The surface this nanobody covers is a patch of strands and flanking loops, with leucines and isoleucines set among positively charged side chains. It belongs to a T9SS type A sorting domain-containing protein from Lentimicrobium sp. Every structure and outcome here is computed, and none comes from a binding experiment.

The target sequence: MDFQTGTDQQYPLFASQLNIFPNPVNASGNFSFNAPGSGTAELSLFDLAGKKVAHNSLPISTPGMRSLALNQVFGNLKAREGLYILEVKSDEFRVSGKAIIE

The starting nanobody: QVQLQESGGGLVQAGGSLRLSCAASGSLSSLWPVGWYRQAPGKQRELVAESSDGGYTNYADSVKGRFTISRDNAKNTVYLQMNSLKPEDTAVYYCNAVRVSSYSPPEVYWGQGTQVTVSS

Each mutant is made from, and compared with, the best design so far, called the reference. Mutated positions are always the binder's.

Is it bad news for binding to change Y to E at position 56, N to M at 58, S to G at 101 and S to T at 102? Yes, the prediction is very bad news. In the reference, binder Y56 rests against target I100, and binder S102 hydrogen-bonds to the backbone of target A15. The mutant cannot be placed reliably, and no single mutation can be blamed.

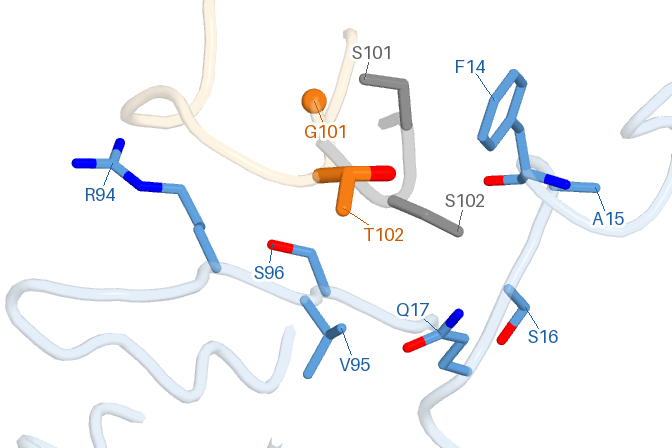
S to T at 102 and S to G at 101 are overlaid on the reference pose near target A15 and S96, with old side chains gray, new ones orange and target residues blue. In every panel, a dashed line is a polar contact in that particular model; only those that persist from model to model count as bonds in the text.

Does the grip weaken or strengthen with L to E at position 31, S to I at 52, P to V at 106 and V to I at 108? It is predicted to strengthen, and this mutant becomes the reference. In CDR1, E31 keeps a backbone hydrogen bond to target K98 and takes over the salt bridge to it from binder D53. In CDR2, I52 extends serine's contact with target L83 to P24 and K98. In CDR3, V106 still meets target I85, while I108 now lies against target A49. Added nonpolar contact may help, but the mutations share the credit.

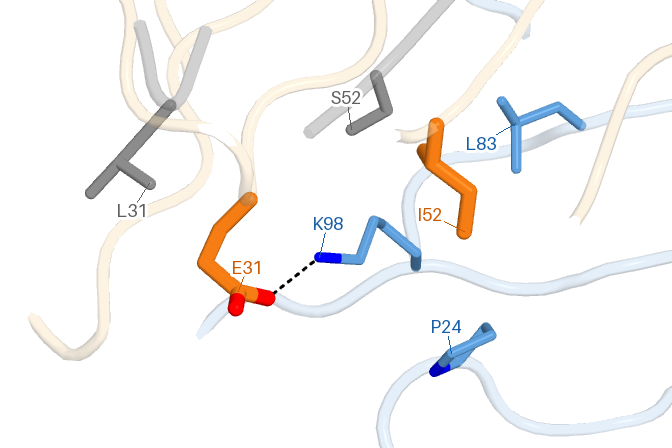
S to I at 52 and L to E at 31 appear with target P24, L83 and K98.

If I order N to Y at position 58, should I expect better or worse binding? Worse; predicted binding drops. This CDR2 residue trades a hydrogen bond to the backbone of target E81 for contact with target R80. The small polar amide seems to suit this loop better than a ring.

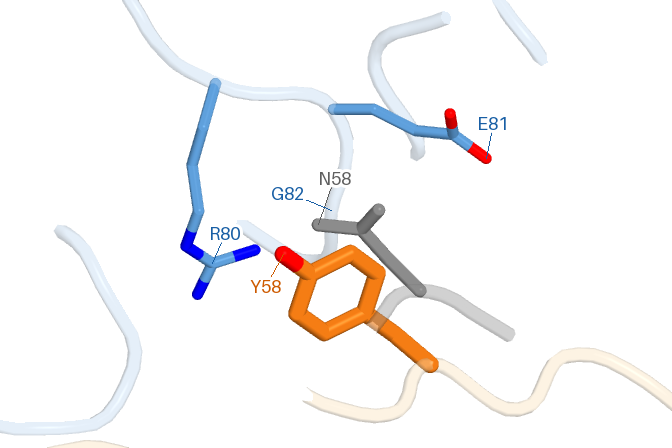
N to Y at 58 is shown beside target R80, E81 and G82.

Does the target get a stronger partner from E to T at position 31, V to S at 98, V to A at 100 and S to F at 104? No, a far weaker one is predicted, with no dependable pose. The mutations remove the charge paired with target K98 and shrink the valines covering target L48, I85, S96 and G97. Either loss could matter, as could the added ring.

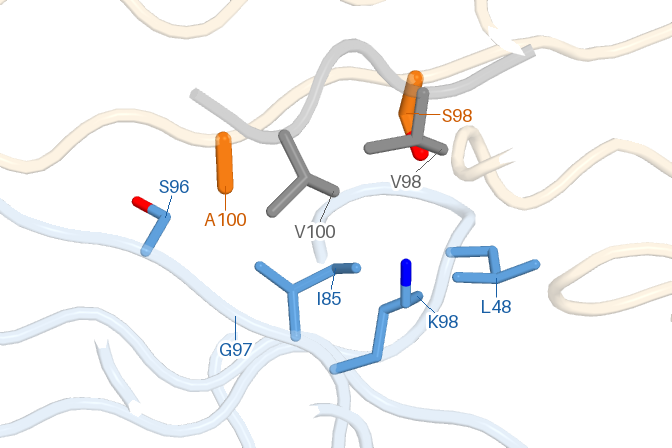
V to A at 100 and V to S at 98 are overlaid on the reference pose near target L48, I85 and S96.

May I ask whether Y to V at position 56 is bad news? Yes, very bad news for modelled binding. The CDR2 tyrosine lies across target G82, L83 and I100, whereas valine makes no lasting contact. It is probably too short to span that patch.

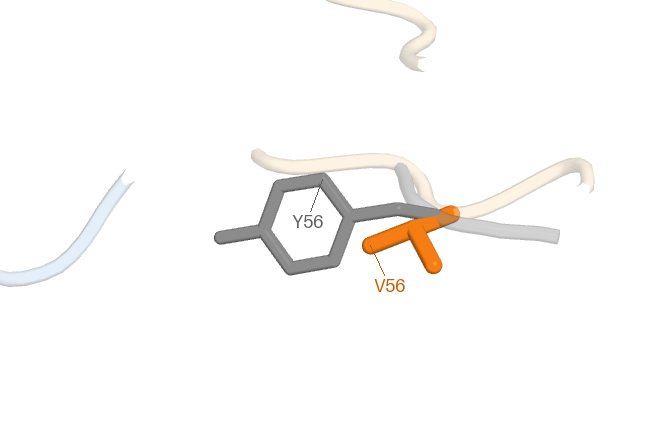
V replaces Y at 56, with the old binder overlaid on the new pose and no target residue near enough to draw.

Could you advise me whether V to P at position 106 weakens or strengthens the grip? It weakens the predicted grip. Both residues touch target I85, but contacts elsewhere disappear, including binder E31's salt bridge and binder S102's hydrogen bond to the backbone of target L18. Restoring proline may constrain CDR3 unfavorably.

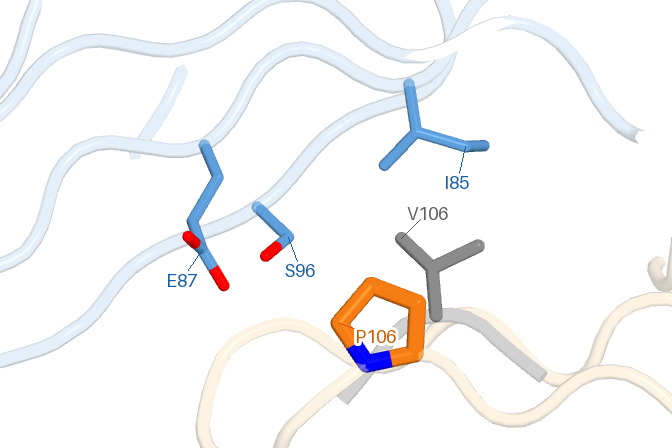
V to P at 106 appears with target I85, E87 and S96.

Would Y to R at position 56 bind better or worse than the reference? Far worse; computed binding drops sharply. Arginine forms a salt bridge with target E102, but the ring's contacts with target G82, L83 and I100 vanish and the binder shifts. A charge pair apparently cannot replace that broad packing.

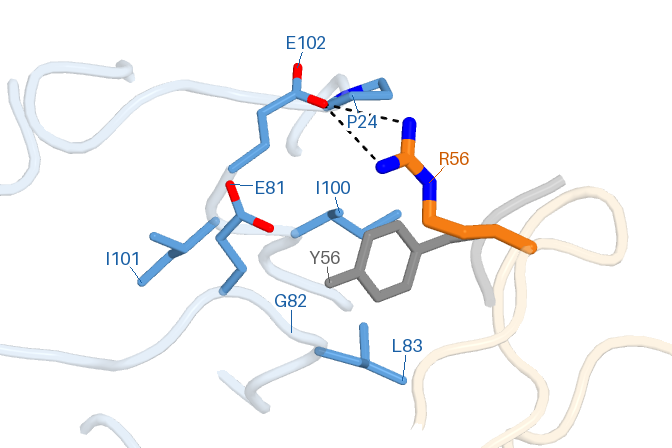
Y to R at 56 is shown among target G82, L83, I100 and E102.

Could you check whether E to H at position 50 gives the target a stronger partner? No, a much weaker one in the model. Histidine keeps this CDR2 position's hydrogen bond to the backbone of target L83 and adds contact with target L48, but loses the salt bridge to target R80. The negative charge is probably what matters.

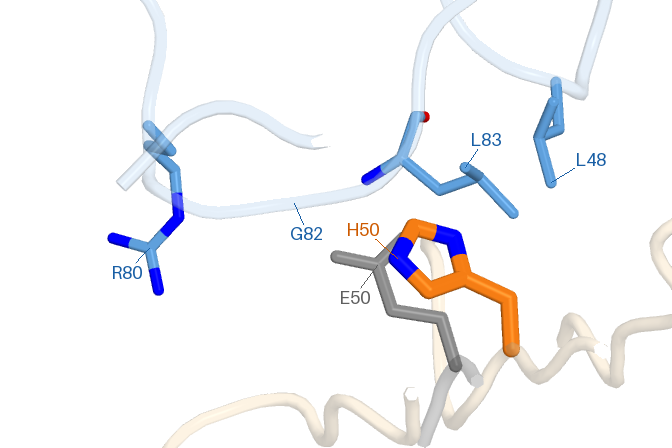
E to H at 50 appears with target L48, R80, G82 and L83.

Is it bad news to combine E to Q at position 50, N to I at 96, V to F at 98 and V to S at 100? Yes, predicted binding is far worse, and no trustworthy pose emerges. Glutamine lacks the charge for target R80, and isoleucine lacks the amide that can bond to the backbone of target L48. These effects cannot be separated from replacing the valines.

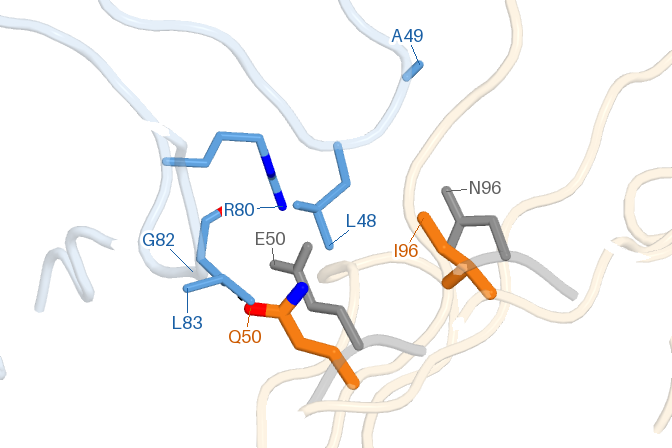
E to Q at 50 and N to I at 96 are shown near target L48, A49 and R80.

Does I to S at position 108 loosen or tighten the grip? It loosens the modelled grip greatly. Isoleucine sits against target A49, while serine only grazes target L48, and binder E31's salt bridge also goes. This nonpolar loop seems to favor a larger, hydrophobic neighbor.

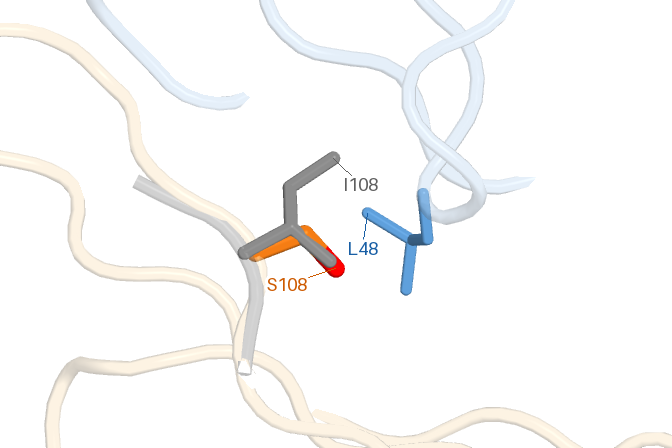
I to S at 108 appears beside target L48, with the old binder overlaid on the new pose.

Suppose I order P to A at position 33, I to F at 52, Y to M at 56 and Y to A at 103: is binding better or worse? Far worse, by prediction. A33 loses proline's close fit against target L48, L83 and K98, and A103 loses tyrosine's against target A15 and L18. In a shifted pose, F52 covers target G82, L83 and I100, which M56 largely vacates, but that apparently cannot compensate.

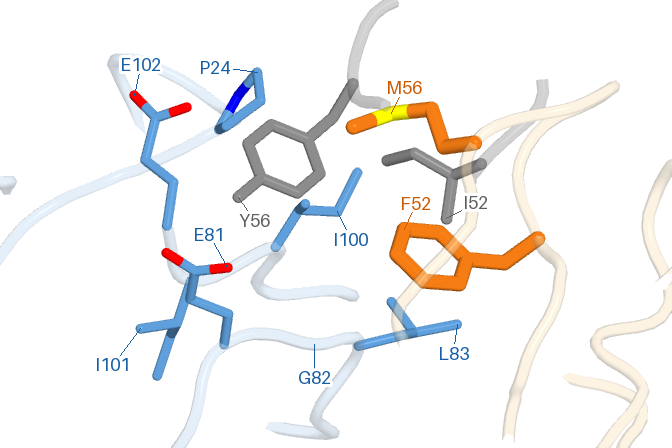
I to F at 52 and Y to M at 56 are shown with target P24, G82, L83 and I100.

Does S to F at position 51 make a stronger partner? No, a far weaker one is expected. Both CDR2 residues only brush target L83, so direct contacts do not explain the result. Binder I52 loses target P24 and binder I108 loses target A49, suggesting that the bulk acts indirectly.

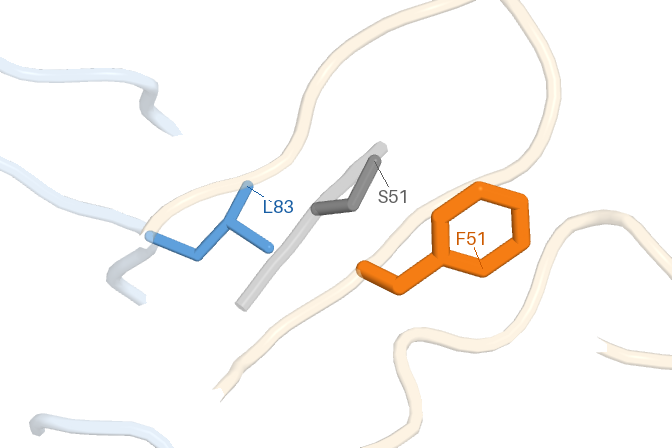
S to F at 51 appears beside target L83.

Is there bad news in V to I at position 34, Y to W at 56, S to L at 102 and Y to P at 103? Yes, computed binding falls steeply. I34 stays marginal, and W56 covers the same residues as tyrosine. L102 touches target S16 and Q17 but loses hydrogen bonds to target L18 and N19, while P103 leaves target A15 and L18. CDR3 may be the cause, though tryptophan is not tested alone.

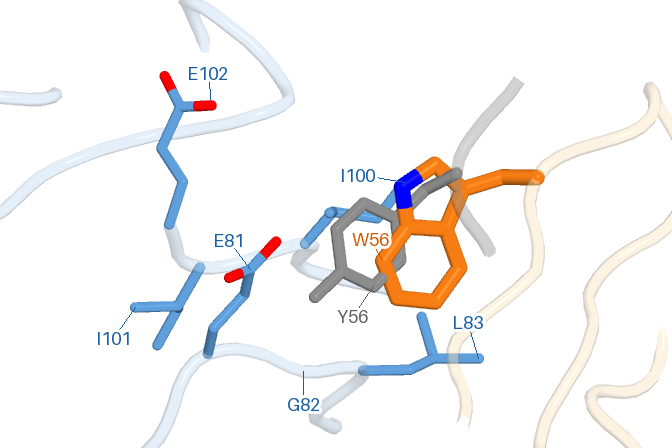
Y to W at 56 is shown with target G82, L83 and I100.

Could you tell me whether V to A at position 106 weakens or strengthens the grip? It strengthens the predicted grip, and this mutant becomes the reference. Alanine gives up valine's contact with target I85, but its backbone hydrogen-bonds to target S96. Binder S102 now pairs backbone to backbone with target L18, and binder Y56 bonds to the backbone of target G82. Smaller than valine and freer than proline, alanine may let CDR3 settle closer to the strand.

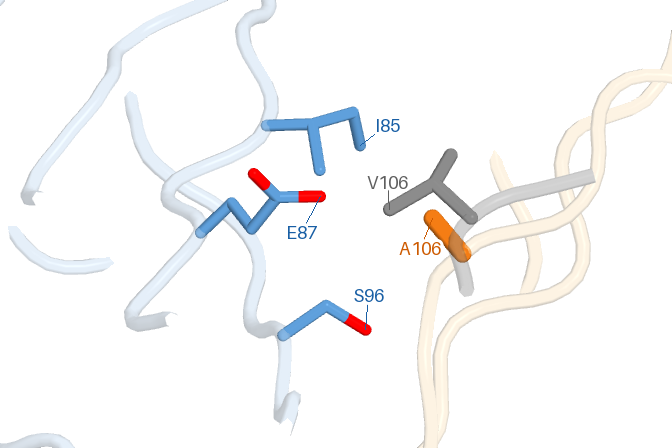
V to A at 106 appears with target I85, E87 and S96.

Is binding better or worse with I to T at position 52, V to I at 100, S to G at 104 and A to R at 106? Worse; modelled binding drops. T52 trades contact with target P24 for a hydrogen bond to target K98, binder I100 reaches target I85, and R106 forms a salt bridge with target E87. However, binder positions 101, 104 and 106 lose their backbone hydrogen bonds to target S96, which may outweigh those gains.

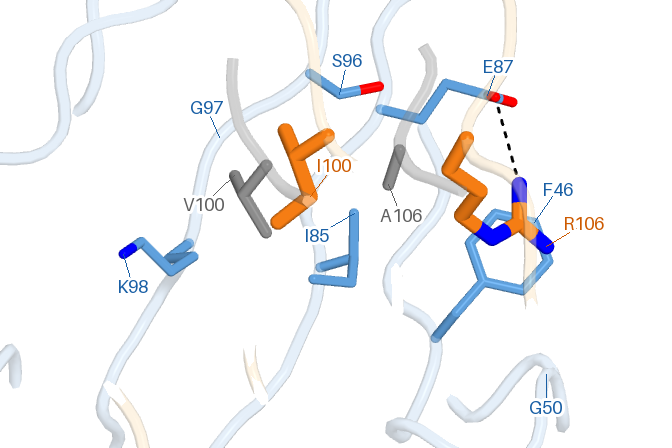
V to I at 100 and A to R at 106 are shown near target F46, I85, E87 and S96.

Would S to D at position 104 give the target a stronger partner? No, a much weaker one is predicted. This CDR3 residue keeps a hydrogen bond to target S96 but loses its backbone-to-backbone pairing with it. That modest change may not explain the whole drop; the added charge could also be poorly accommodated.

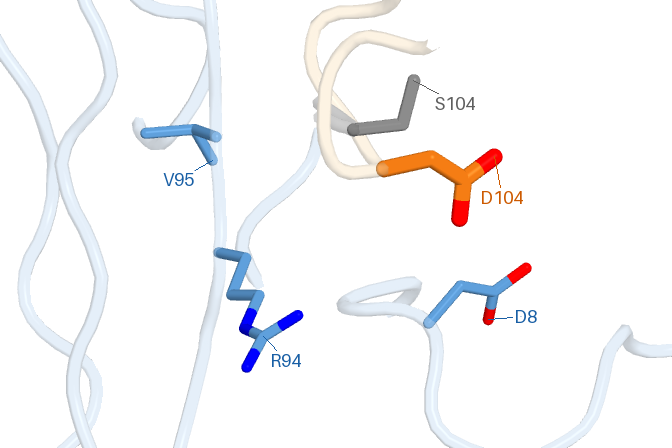
S to D at 104 appears with target D8, R94 and V95.

Is Y to F at position 103 bad news? No, neither good nor bad: predicted binding is about the same, and the reference stays. Tyrosine only skims target S16, R94 and V95, while phenylalanine leans on target Q17. The hydroxyl seems dispensable.

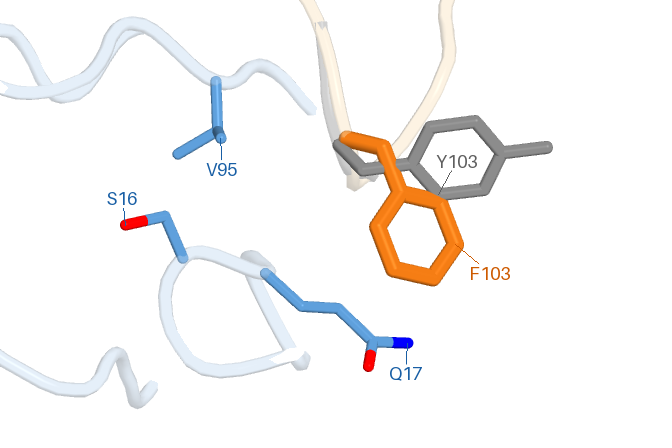
Y to F at 103 is shown beside target S16, Q17 and V95.

Does E to R at position 50 weaken or strengthen the grip? It weakens the computed grip severely, leaving no reliable pose. A positive side chain replaces the glutamate that pairs with target R80, so repulsion is a likely cause.

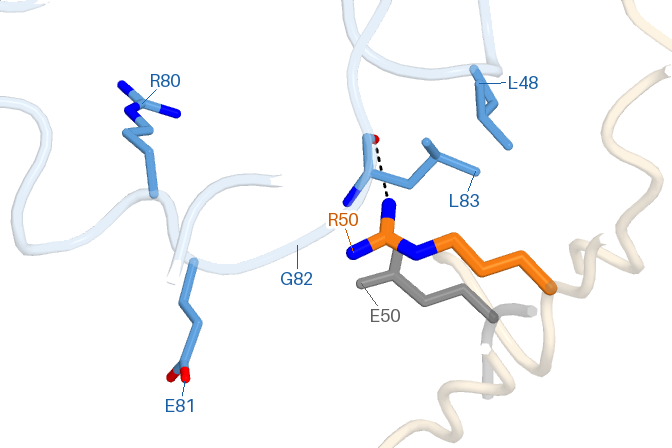
E to R at 50 appears with target L48, R80 and L83.

The best design overall carries L to E at position 31, S to I at 52, P to A at 106 and V to I at 108. It is predicted to bind far better than the starting nanobody, with a confidently modelled interface.

Its sequence: QVQLQESGGGLVQAGGSLRLSCAASGSLSSEWPVGWYRQAPGKQRELVAESIDGGYTNYADSVKGRFTISRDNAKNTVYLQMNSLKPEDTAVYYCNAVRVSSYSPAEIYWGQGTQVTVSS

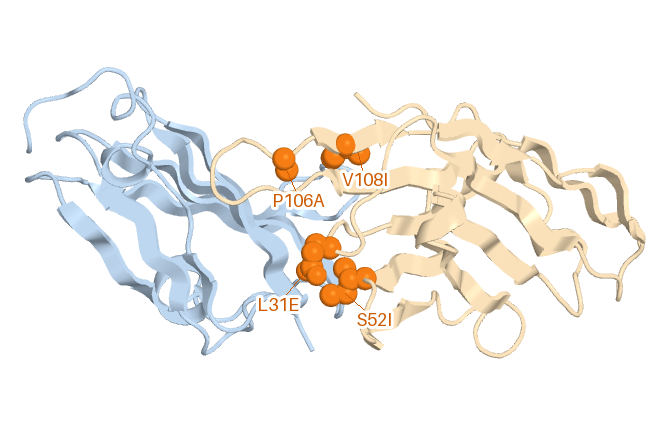
The whole complex shows the target in pale blue and the binder in pale orange, with side chains changed from the start as orange spheres.

For this target, the predictions favor nonpolar packing flanked by matched charges. The clearest side-chain preferences are binder E50 opposite target R80, binder Y56 across target G82, L83 and I100, binder I108 against target A49, and binder N58 beside the backbone of target E81. Binder E31 at target K98 and binder I52 at target P24 and L83 fit this picture, as do binder P33, V98 and V100, though their evidence comes from combined mutations.

In CDR3, the predictions favor small residues, serine at 104 and alanine at 106, with backbones bonded to target S96, and accept tyrosine or phenylalanine at 103. They disfavor losing the negative charge at 50 or the ring at 56, adding bulk at 51 or 58, and placing aspartate at 104, proline at 106 or serine at 108.